# Reshaping a minibinder against a GIN domain

The target is a GIN domain-containing protein from Vibrio.

Target sequence: NFHLAVNGAGKSSLLGQVEHLSVSLNGAAQVDASALESQTGKVKVNGSGLVRLNVSSELNAKVNGSGRIEYVGEPKSLEAKVNGVGSISLMQ

Starting binder: SDFIIAIFENPKYEDLRDKLIDLMEKELSKEEFVKFVNILTSSNFSKEEEVIKTFKENGVKKIETYYKLVEKFEEFLEKQGIKPEDIKLN

Folding the sequences together gives this model.
């Protein structure tokens, strides 16, 4: 399991493999975890930041504000909620 | 009421932050909600005066909305047995 909490601004890139990924982003940072292969992901963006992730089984994603969550993979279970004017979408 | 700052900036209060954001969604218009969340999460504040100034600079015309929100969250904390003075930046 891997848990990442990011407060503020900046850019991060993650790579590797985990079973369960949890990301909590508060602010305007960018977290690119599209090269981190995860089975399940739980992602929350509060503010205007961006999280990219790669999930194969389950994704639970929430945006509060104007941020974005982008994912790759074909999770069999997807729960997504946007409060505000942000987005949760499949990366092209 | 500097405790609002601590809730957004100290990682140990992530659960309270979630509750405060839920209250903000319930009590604010969509435009206000986006502004409050974006501002409170994007800046390093040390005093409530800085938060209020930043809200006004970003088009929040009725700052009473912020004070009403703080009052309602204080009521929530009291019901949970949590004292605002115990919520600190570090």
């Amino acid at each position: 399991n891997f848990h990442l909490a990011v407060n503020g601004a900046g850019k991060s890139s993650l790579l590797g493999q985990v079973e369960h990924l949890s990301v909590s982003l508060n602010g305007a940072a960018q977290v690119d975890a599209s090269a981190l292969e995860s089975q399940t992901g739980k992602v929350k963006v509060n503010g205007s930041g961006l999280v990219r992730l790669n999930v194969s089984s389950e994704l639970n994603a929430k945006v509060n504000g104007s941020g974005r969550i982008e994912y790759v993979g074909e999770p069999k279970s997807l729960e997504a909620k946007v409060n505000g004017v942000g987005s949760i979408s499949l990366m092209q | 009421s500097d405790f609002i700052i601590a809730i957004f900036e100290n990682p140990k209060y992530e659960d309270l932050r979630d509750k405060l954001i839920d209250l903000m969604e319930k009590e604010l218009s969509k435009e206000e909600f986006v502004k409050f969340v974006n501002i409170l999460t994007s800046s390093n504040f040390s005093k409530e005066e800085e938060v209020i100034k930043t809200f006004k600079e970003n088009g929040v015309k009725k700052i009473e909305t912020y004070y009403k929100l703080v009052e309602k969250f204080e009521e929530f904390l009291e019901k949970q047995g949590i004292k605002p003075e115990d919520i600190k930046l570090n």

Every structure here is computed, and every outcome reflects a model's assessment of the interface rather than a measurement.

## Helices 2 and 3

Binder Arg17 hydrogen-bonds to target Asn26, and binder Glu25 to target Asn83. What do Arg17Gln and Glu25Ser do? The mutant scores above the starting design and becomes the baseline. Gln17 bonds to both target Asn26 and Asn46, while Ser25 has no lasting contact. An amide can donate and accept hydrogen bonds, which may suit these asparagines, though either mutation could be responsible.

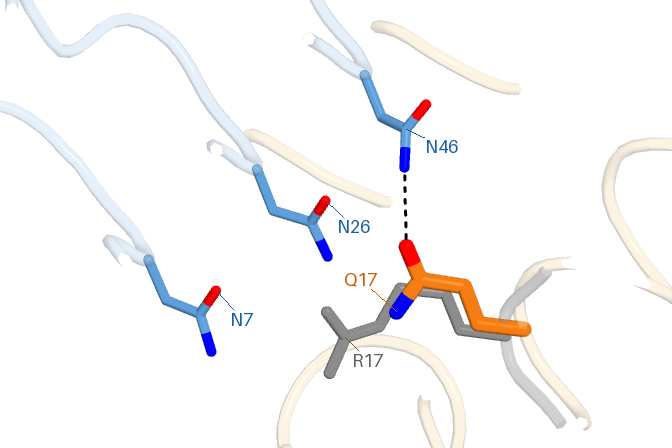
Arg17Gln beside target Asn7, Asn26 and Asn46, with the old side chain gray, the new one orange and target residues blue. Only one of the repeated predictions is pictured each time, with dashes for its possible hydrogen bonds; the text goes by what most predictions agree on, which may be fewer bonds.

Binder Asn38 touches target Gly47 and Ser66, binder Thr41 rests on target Asn26 and Asn46, and binder Ser42 and Glu74 lack steady partners. How do Asn38Asp, Thr41Ser, Ser42Asp and Glu74Lys fare? They score above the baseline, and all are kept. Asp38 bonds to the backbone and side chain of target Ser66, Asp42 does likewise with target Ser48, and Ser41 makes a backbone bond with target Gly27. Lys74 stays unengaged. The carboxylates probably suit these loops, which offer backbone NH and hydroxyl donors.

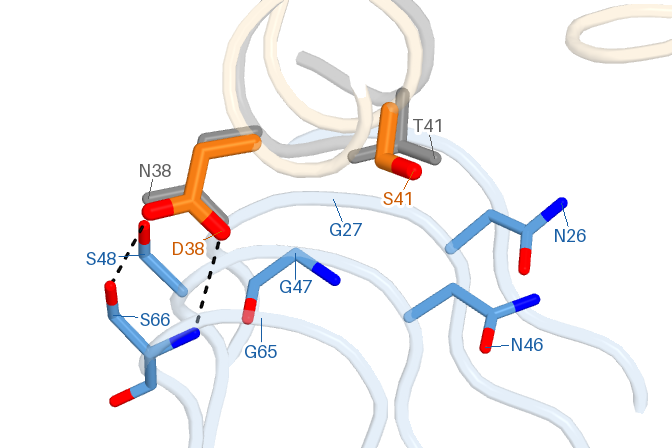
Asn38Asp and Thr41Ser near target Gly27, Asn46, Gly47 and Ser66.

What follows from Asp18Trp, Phe33Thr and Val37Leu? Binder Asp18 forms a salt bridge with target Lys44, while binder Phe33 and Val37 together cover target Asn46, Asn64, Asn83 and Gly84. This mutant scores far below the baseline and cannot be placed reliably. Losing the charge pair and disturbing the packing are both plausible causes.

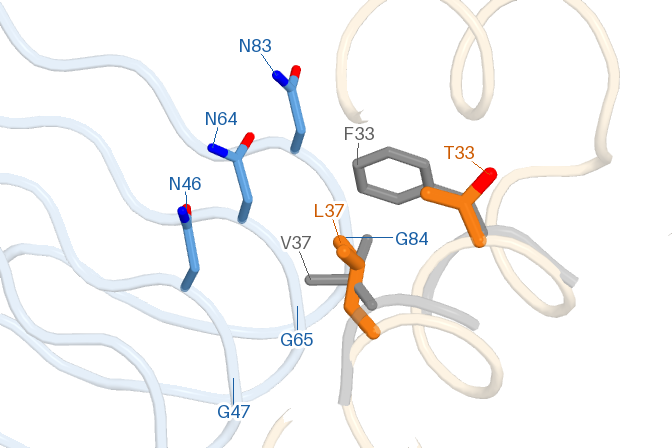
Val37Leu and Phe33Thr, overlaid on the earlier pose, near target Asn46, Asn64 and Asn83.

Binder Asp38 and Asp42 hold target Ser66 and Ser48. What happens with Asp38His and Asp42Leu? The pair scores below the baseline. His38 only grazes target Ser48, and Leu42 target Gly8. The lost serine bonds likely explain the drop.

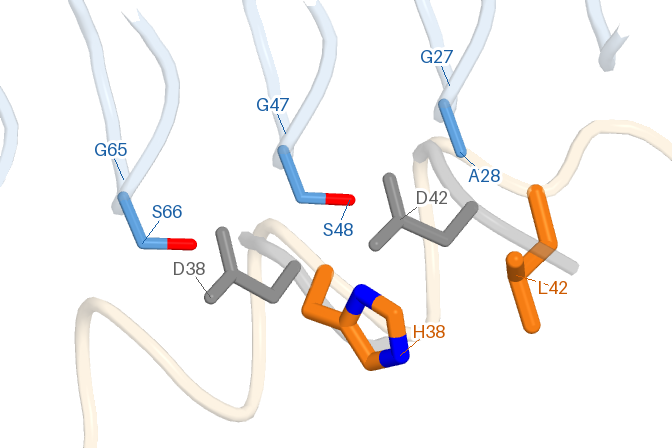
Asp38His and Asp42Leu beside target Gly27, Ser48 and Ser66.

## The target's strands and adjoining loops

Binder Asn10 has no steady partner, Ile21 lies on target Asn46 and Asn64, and binder Phe33 covers target Asn64, Asn83 and Gly84. Where do Asn10Ser, Ile21Glu and Phe33Tyr lead? The result scores far below the baseline. Glu21 pairs with target Lys44 and bonds to Asn46 and Asn64, and binder Tyr33 also bonds to target Asn64. However, binder Glu14 loses its salt bridge, and binder Phe8 and Glu9 their backbone bonds. The new bonds may not repay those losses and the cost of burying polar groups.

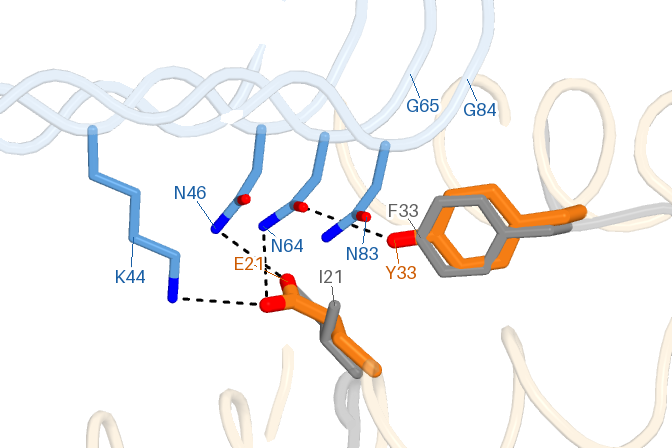
Phe33Tyr and Ile21Glu near target Lys44, Asn46, Asn64 and Asn83.

What about Gln17His, Asp18Arg and Asp42Thr, where the old residues engage the target's Asn26 and Asn46, its Lys44, and its Ser48, respectively? The mutant scores far below the baseline, with no dependable pose. Arg18 may repel target Lys44, and threonine lacks the carboxylate that met the loop.

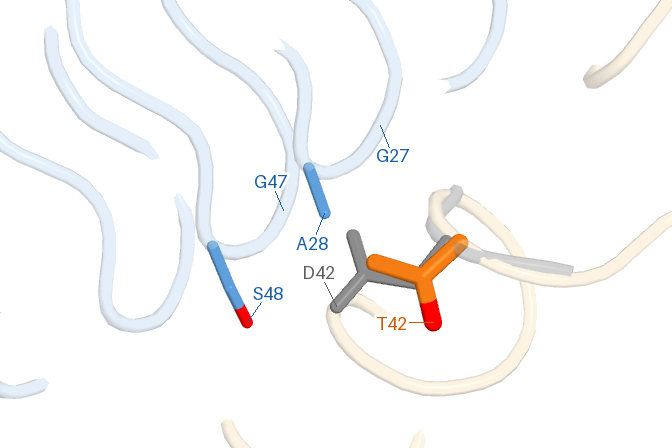
Asp42Thr, overlaid on the earlier pose, beside target Gly27 and Ser48.

Binder Phe8 makes a backbone bond to target Asn26, binder Phe33 covers the patch around target Asn64, and binder Asp38 holds target Ser66. How do Phe8Ser, Phe33Ser and Asp38Asn compare? They score far below the baseline. Neither new serine keeps a steady contact, whereas Asn38 retains the bonds to target Ser66, so suspicion falls on the missing rings.

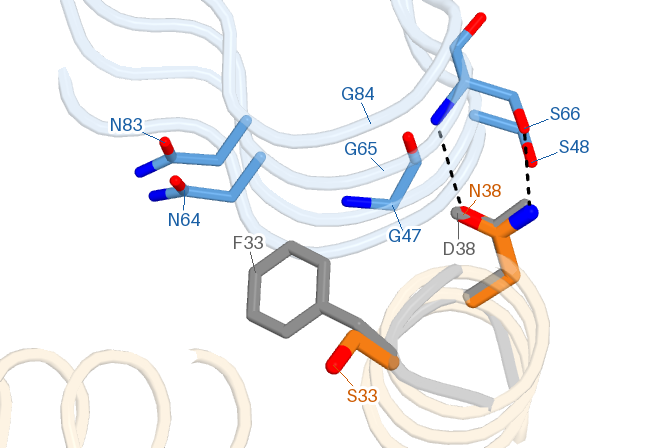
Asp38Asn and Phe33Ser near target Asn64, Ser66 and Asn83.

Binder Glu14 bonds to target Ser24 and pairs with target Lys44, while binder Lys30 leans on target Gly84. What comes of Glu14Asn and Lys30Ile? This combination scores far below the baseline. The binder shifts, Asn14 disengages, and the backbone bonds of binder Phe8 and Glu9 vanish. Ile30 still meets target Gly84, so the shorter, uncharged residue at 14 seems the likelier cause.

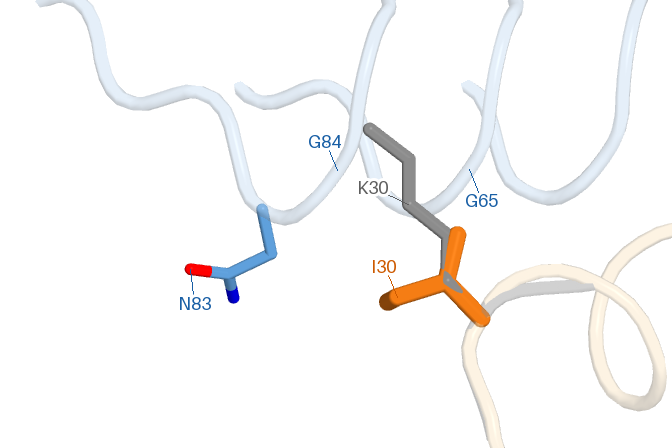
Lys30Ile near target Asn83 and Gly84, with the old binder overlaid on the new pose.

Binder Phe33 and Val34 together span target Asn64, Asn83, Gly84 and Val85. What is the effect of Phe33Val and Val34Ile? The mutant scores far below the baseline, and its placement is uncertain. Both positions remain hydrophobic, suggesting that size and shape matter too.

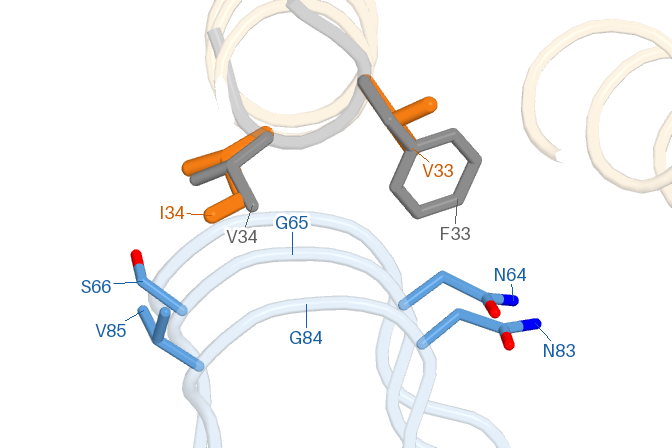
Val34Ile and Phe33Val beside target Asn64, Asn83, Gly84 and Val85.

## Around the loop before helix 2

Binder Asn10 makes no steady contact, and Gln17 bridges target Asn26 and Asn46. What do Asn10Ser and Gln17His change? Together they score below the baseline. His17 rests against target Asn46 without glutamine's hydrogen bonds, and binder Phe8, Glu9 and Glu14 also lose bonds. The rigid ring may be unable to reproduce the amide's bridge.

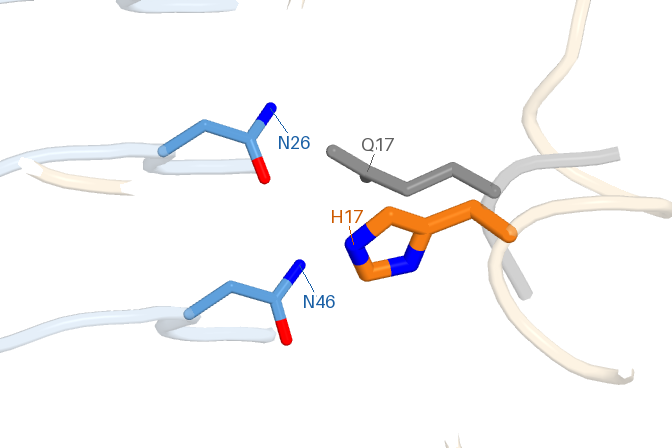
Gln17His beside target Asn26 and Asn46.

Binder Pro11 just brushes target Asn7, while binder Ser25 and Phe36 have no regular partners. How do Pro11Phe, Ser25Lys and Phe36Tyr perform? This mutant scores above the baseline and replaces it. Phe11 spreads over target Ala5, Val6, Asn7, Ser24 and Asn26. Binder Lys25 reaches target Asn83, and binder Tyr36 stays unengaged. A broad ring covering the strands probably helps, though its share is not isolated.

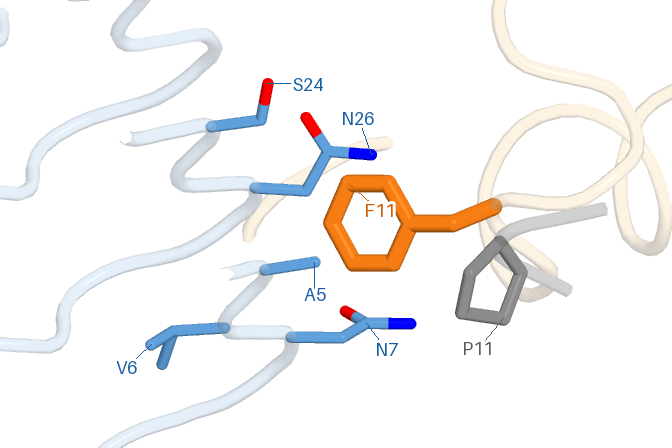
Pro11Phe beside target Ala5, Val6, Asn7, Ser24 and Asn26.

What results from Phe11Val, Glu14Arg, Val34Phe and Asp42Tyr? The old residues meet, in order, the target's strands around Asn7, its Ser24 and Lys44, its Gly65, Gly84 and Val85, and its Gly27 and Ser48. The mutant scores far below the baseline and yields no trustworthy pose. Lost coverage, repulsion from target Lys44 and crowding at the loops could all contribute.

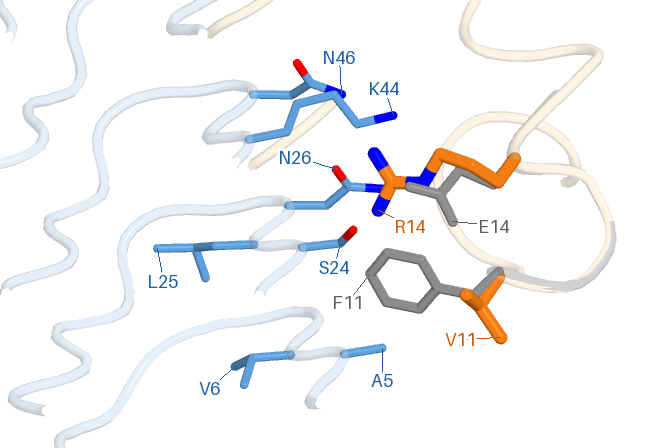
Phe11Val and Glu14Arg, overlaid on the earlier pose, near target Ala5, Ser24 and Lys44.

## Around the end of helix 3

Binder Asp38 bonds to target Ser66, and binder Ser41 meets target Gly27 and Asn46. Where do Asp38Lys and Ser41Asn land? They score far below the baseline. Asn41 keeps the backbone bond to target Gly27, but Lys38 merely skims target Ser48. Lysine's side chain cannot accept hydrogen bonds, which probably accounts for much of the loss.

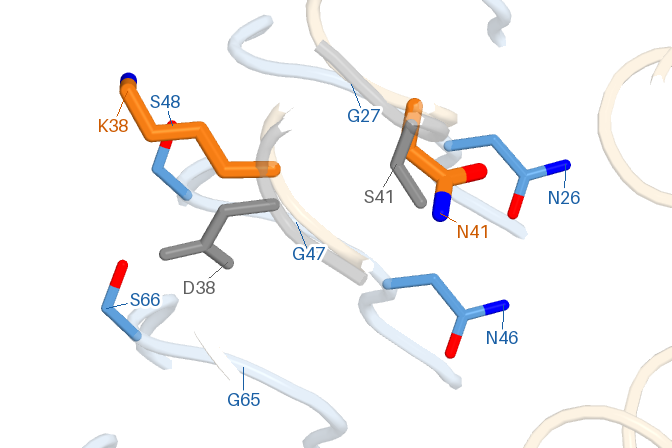
Ser41Asn and Asp38Lys near target Gly27, Asn46, Ser48 and Ser66.

What happens with Ile21Asp, Lys30Arg, Asp38Gly and Asp42Asn? The isoleucine covers target Asn46 and Asn64, the lysine touches target Gly84, and the aspartates hold target Ser66 and Ser48. The mutant scores far below the baseline, without a settled pose. Burying a charge at 21 while removing both loop-binding carboxylates is a plausible explanation.

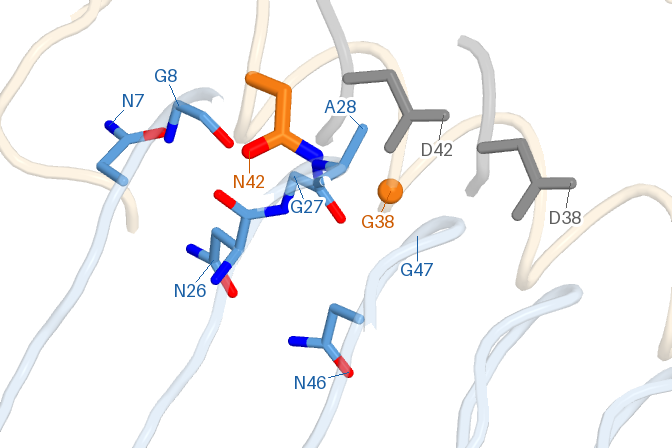
Asp38Gly and Asp42Asn, overlaid on the earlier pose, near target Gly27, Asn46 and Gly47.

Neither binder Ser43, in a loop, nor binder Phe76, in helix 5, steadily touches the target. What do Ser43Gly and Phe76Glu do? The mutant scores about level with the baseline and is not adopted. The new residues also make no lasting contact, which likely explains the tie.

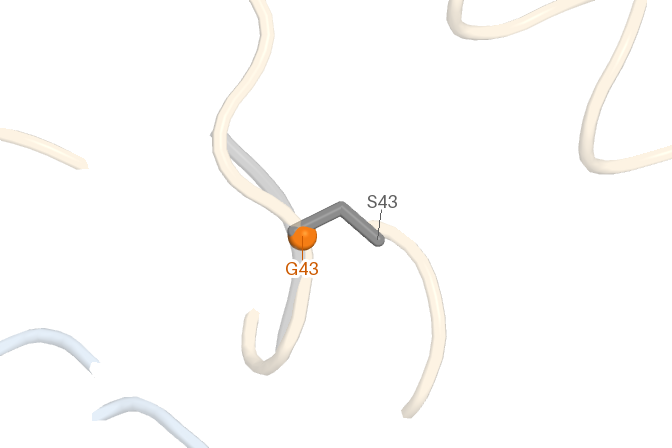
Ser43Gly, with no target residue near enough to draw.

## Position 11 and helix 2

Binder Phe11, Glu14 and Gln17 engage the target's strands, including Ser24, Asn26 and Lys44, while binder Asp42 holds target Ser48. How do Phe11Pro, Glu14Tyr, Gln17Arg and Asp42Ala fare? They score far below the baseline. Pro11 and Ala42 hardly reach the target, Tyr14 rests on target Ala5, and Arg17 bonds to target Asn26 but not Asn46. The losses of packing and polar bonds probably add up.

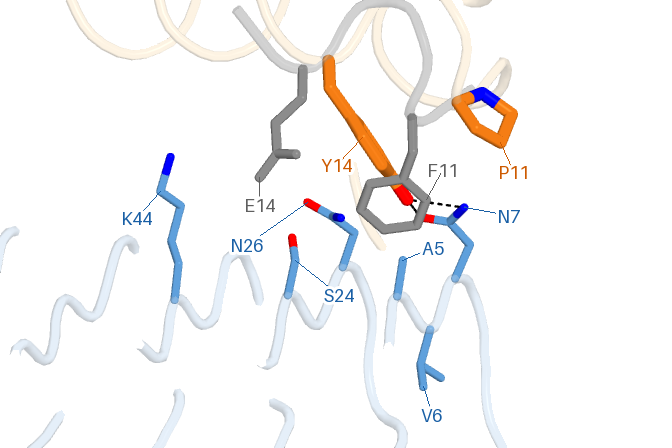
Phe11Pro and Glu14Tyr near target Ala5, Asn7, Ser24 and Lys44.

Binder Phe11 covers the strands around target Asn7, and binder Asp18 pairs with target Lys44. What follows from Phe11Ile and Asp18Phe? The pair scores far below the baseline, leaving no reliable pose to inspect. Isoleucine may cover less surface than the ring, and phenylalanine cannot form the salt bridge.

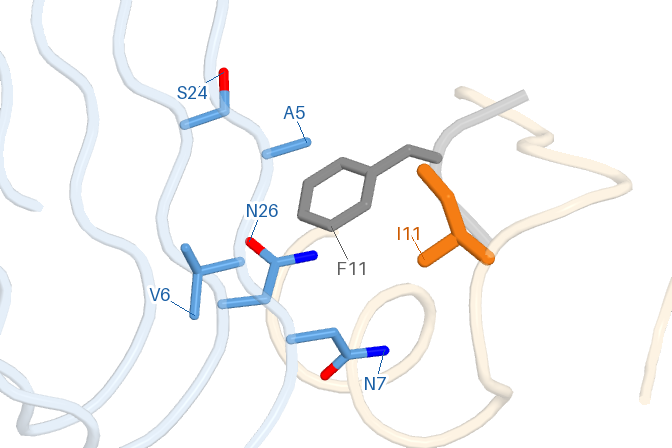
Phe11Ile, overlaid on the earlier pose, beside target Ala5, Asn7 and Asn26.

## The whole interface

The best design scores far above the start and carries Pro11Phe, Arg17Gln, Glu25Lys, Phe36Tyr, Asn38Asp, Thr41Ser, Ser42Asp and Glu74Lys.

Its sequence: SDFIIAIFENFKYEDLQDKLIDLMKKELSKEEFVKYVDILSDSNFSKEEEVIKTFKENGVKKIETYYKLVEKFKEFLEKQGIKPEDIKLN

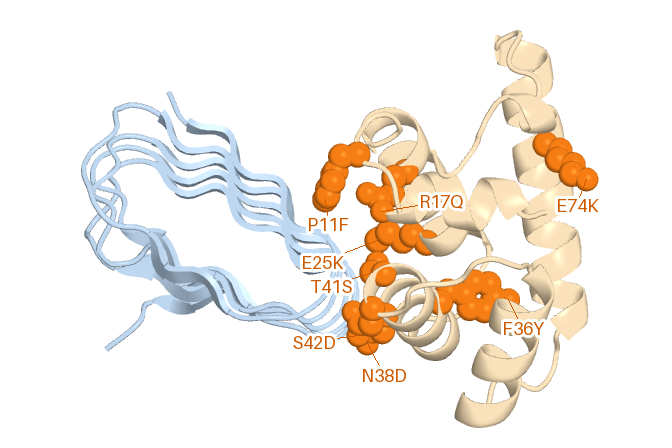
The final complex, with the target pale blue, the binder pale orange and side chains that differ from the start as orange spheres.

Because mutations always come in groups, preferences at single positions are inferences. Against the target's strands, the predictions favor a binder with an aromatic ring at 11, glutamine at 17 to bridge target Asn26 and Asn46, and acidic residues at 14 and 18 beside target Lys44. In the middle they favor nonpolar packing from binder Ile21, Phe33, Val34 and Val37, even over polar asparagines. At the loops they favor aspartates at binder 38 and 42 to accept bonds from target Ser66 and Ser48, with a small serine at binder 41.

The predictions argue against positive charge facing target Lys44, acids at binder 21, smaller side chains at 11 or 33, and bulky or basic replacements for the loop-binding aspartates.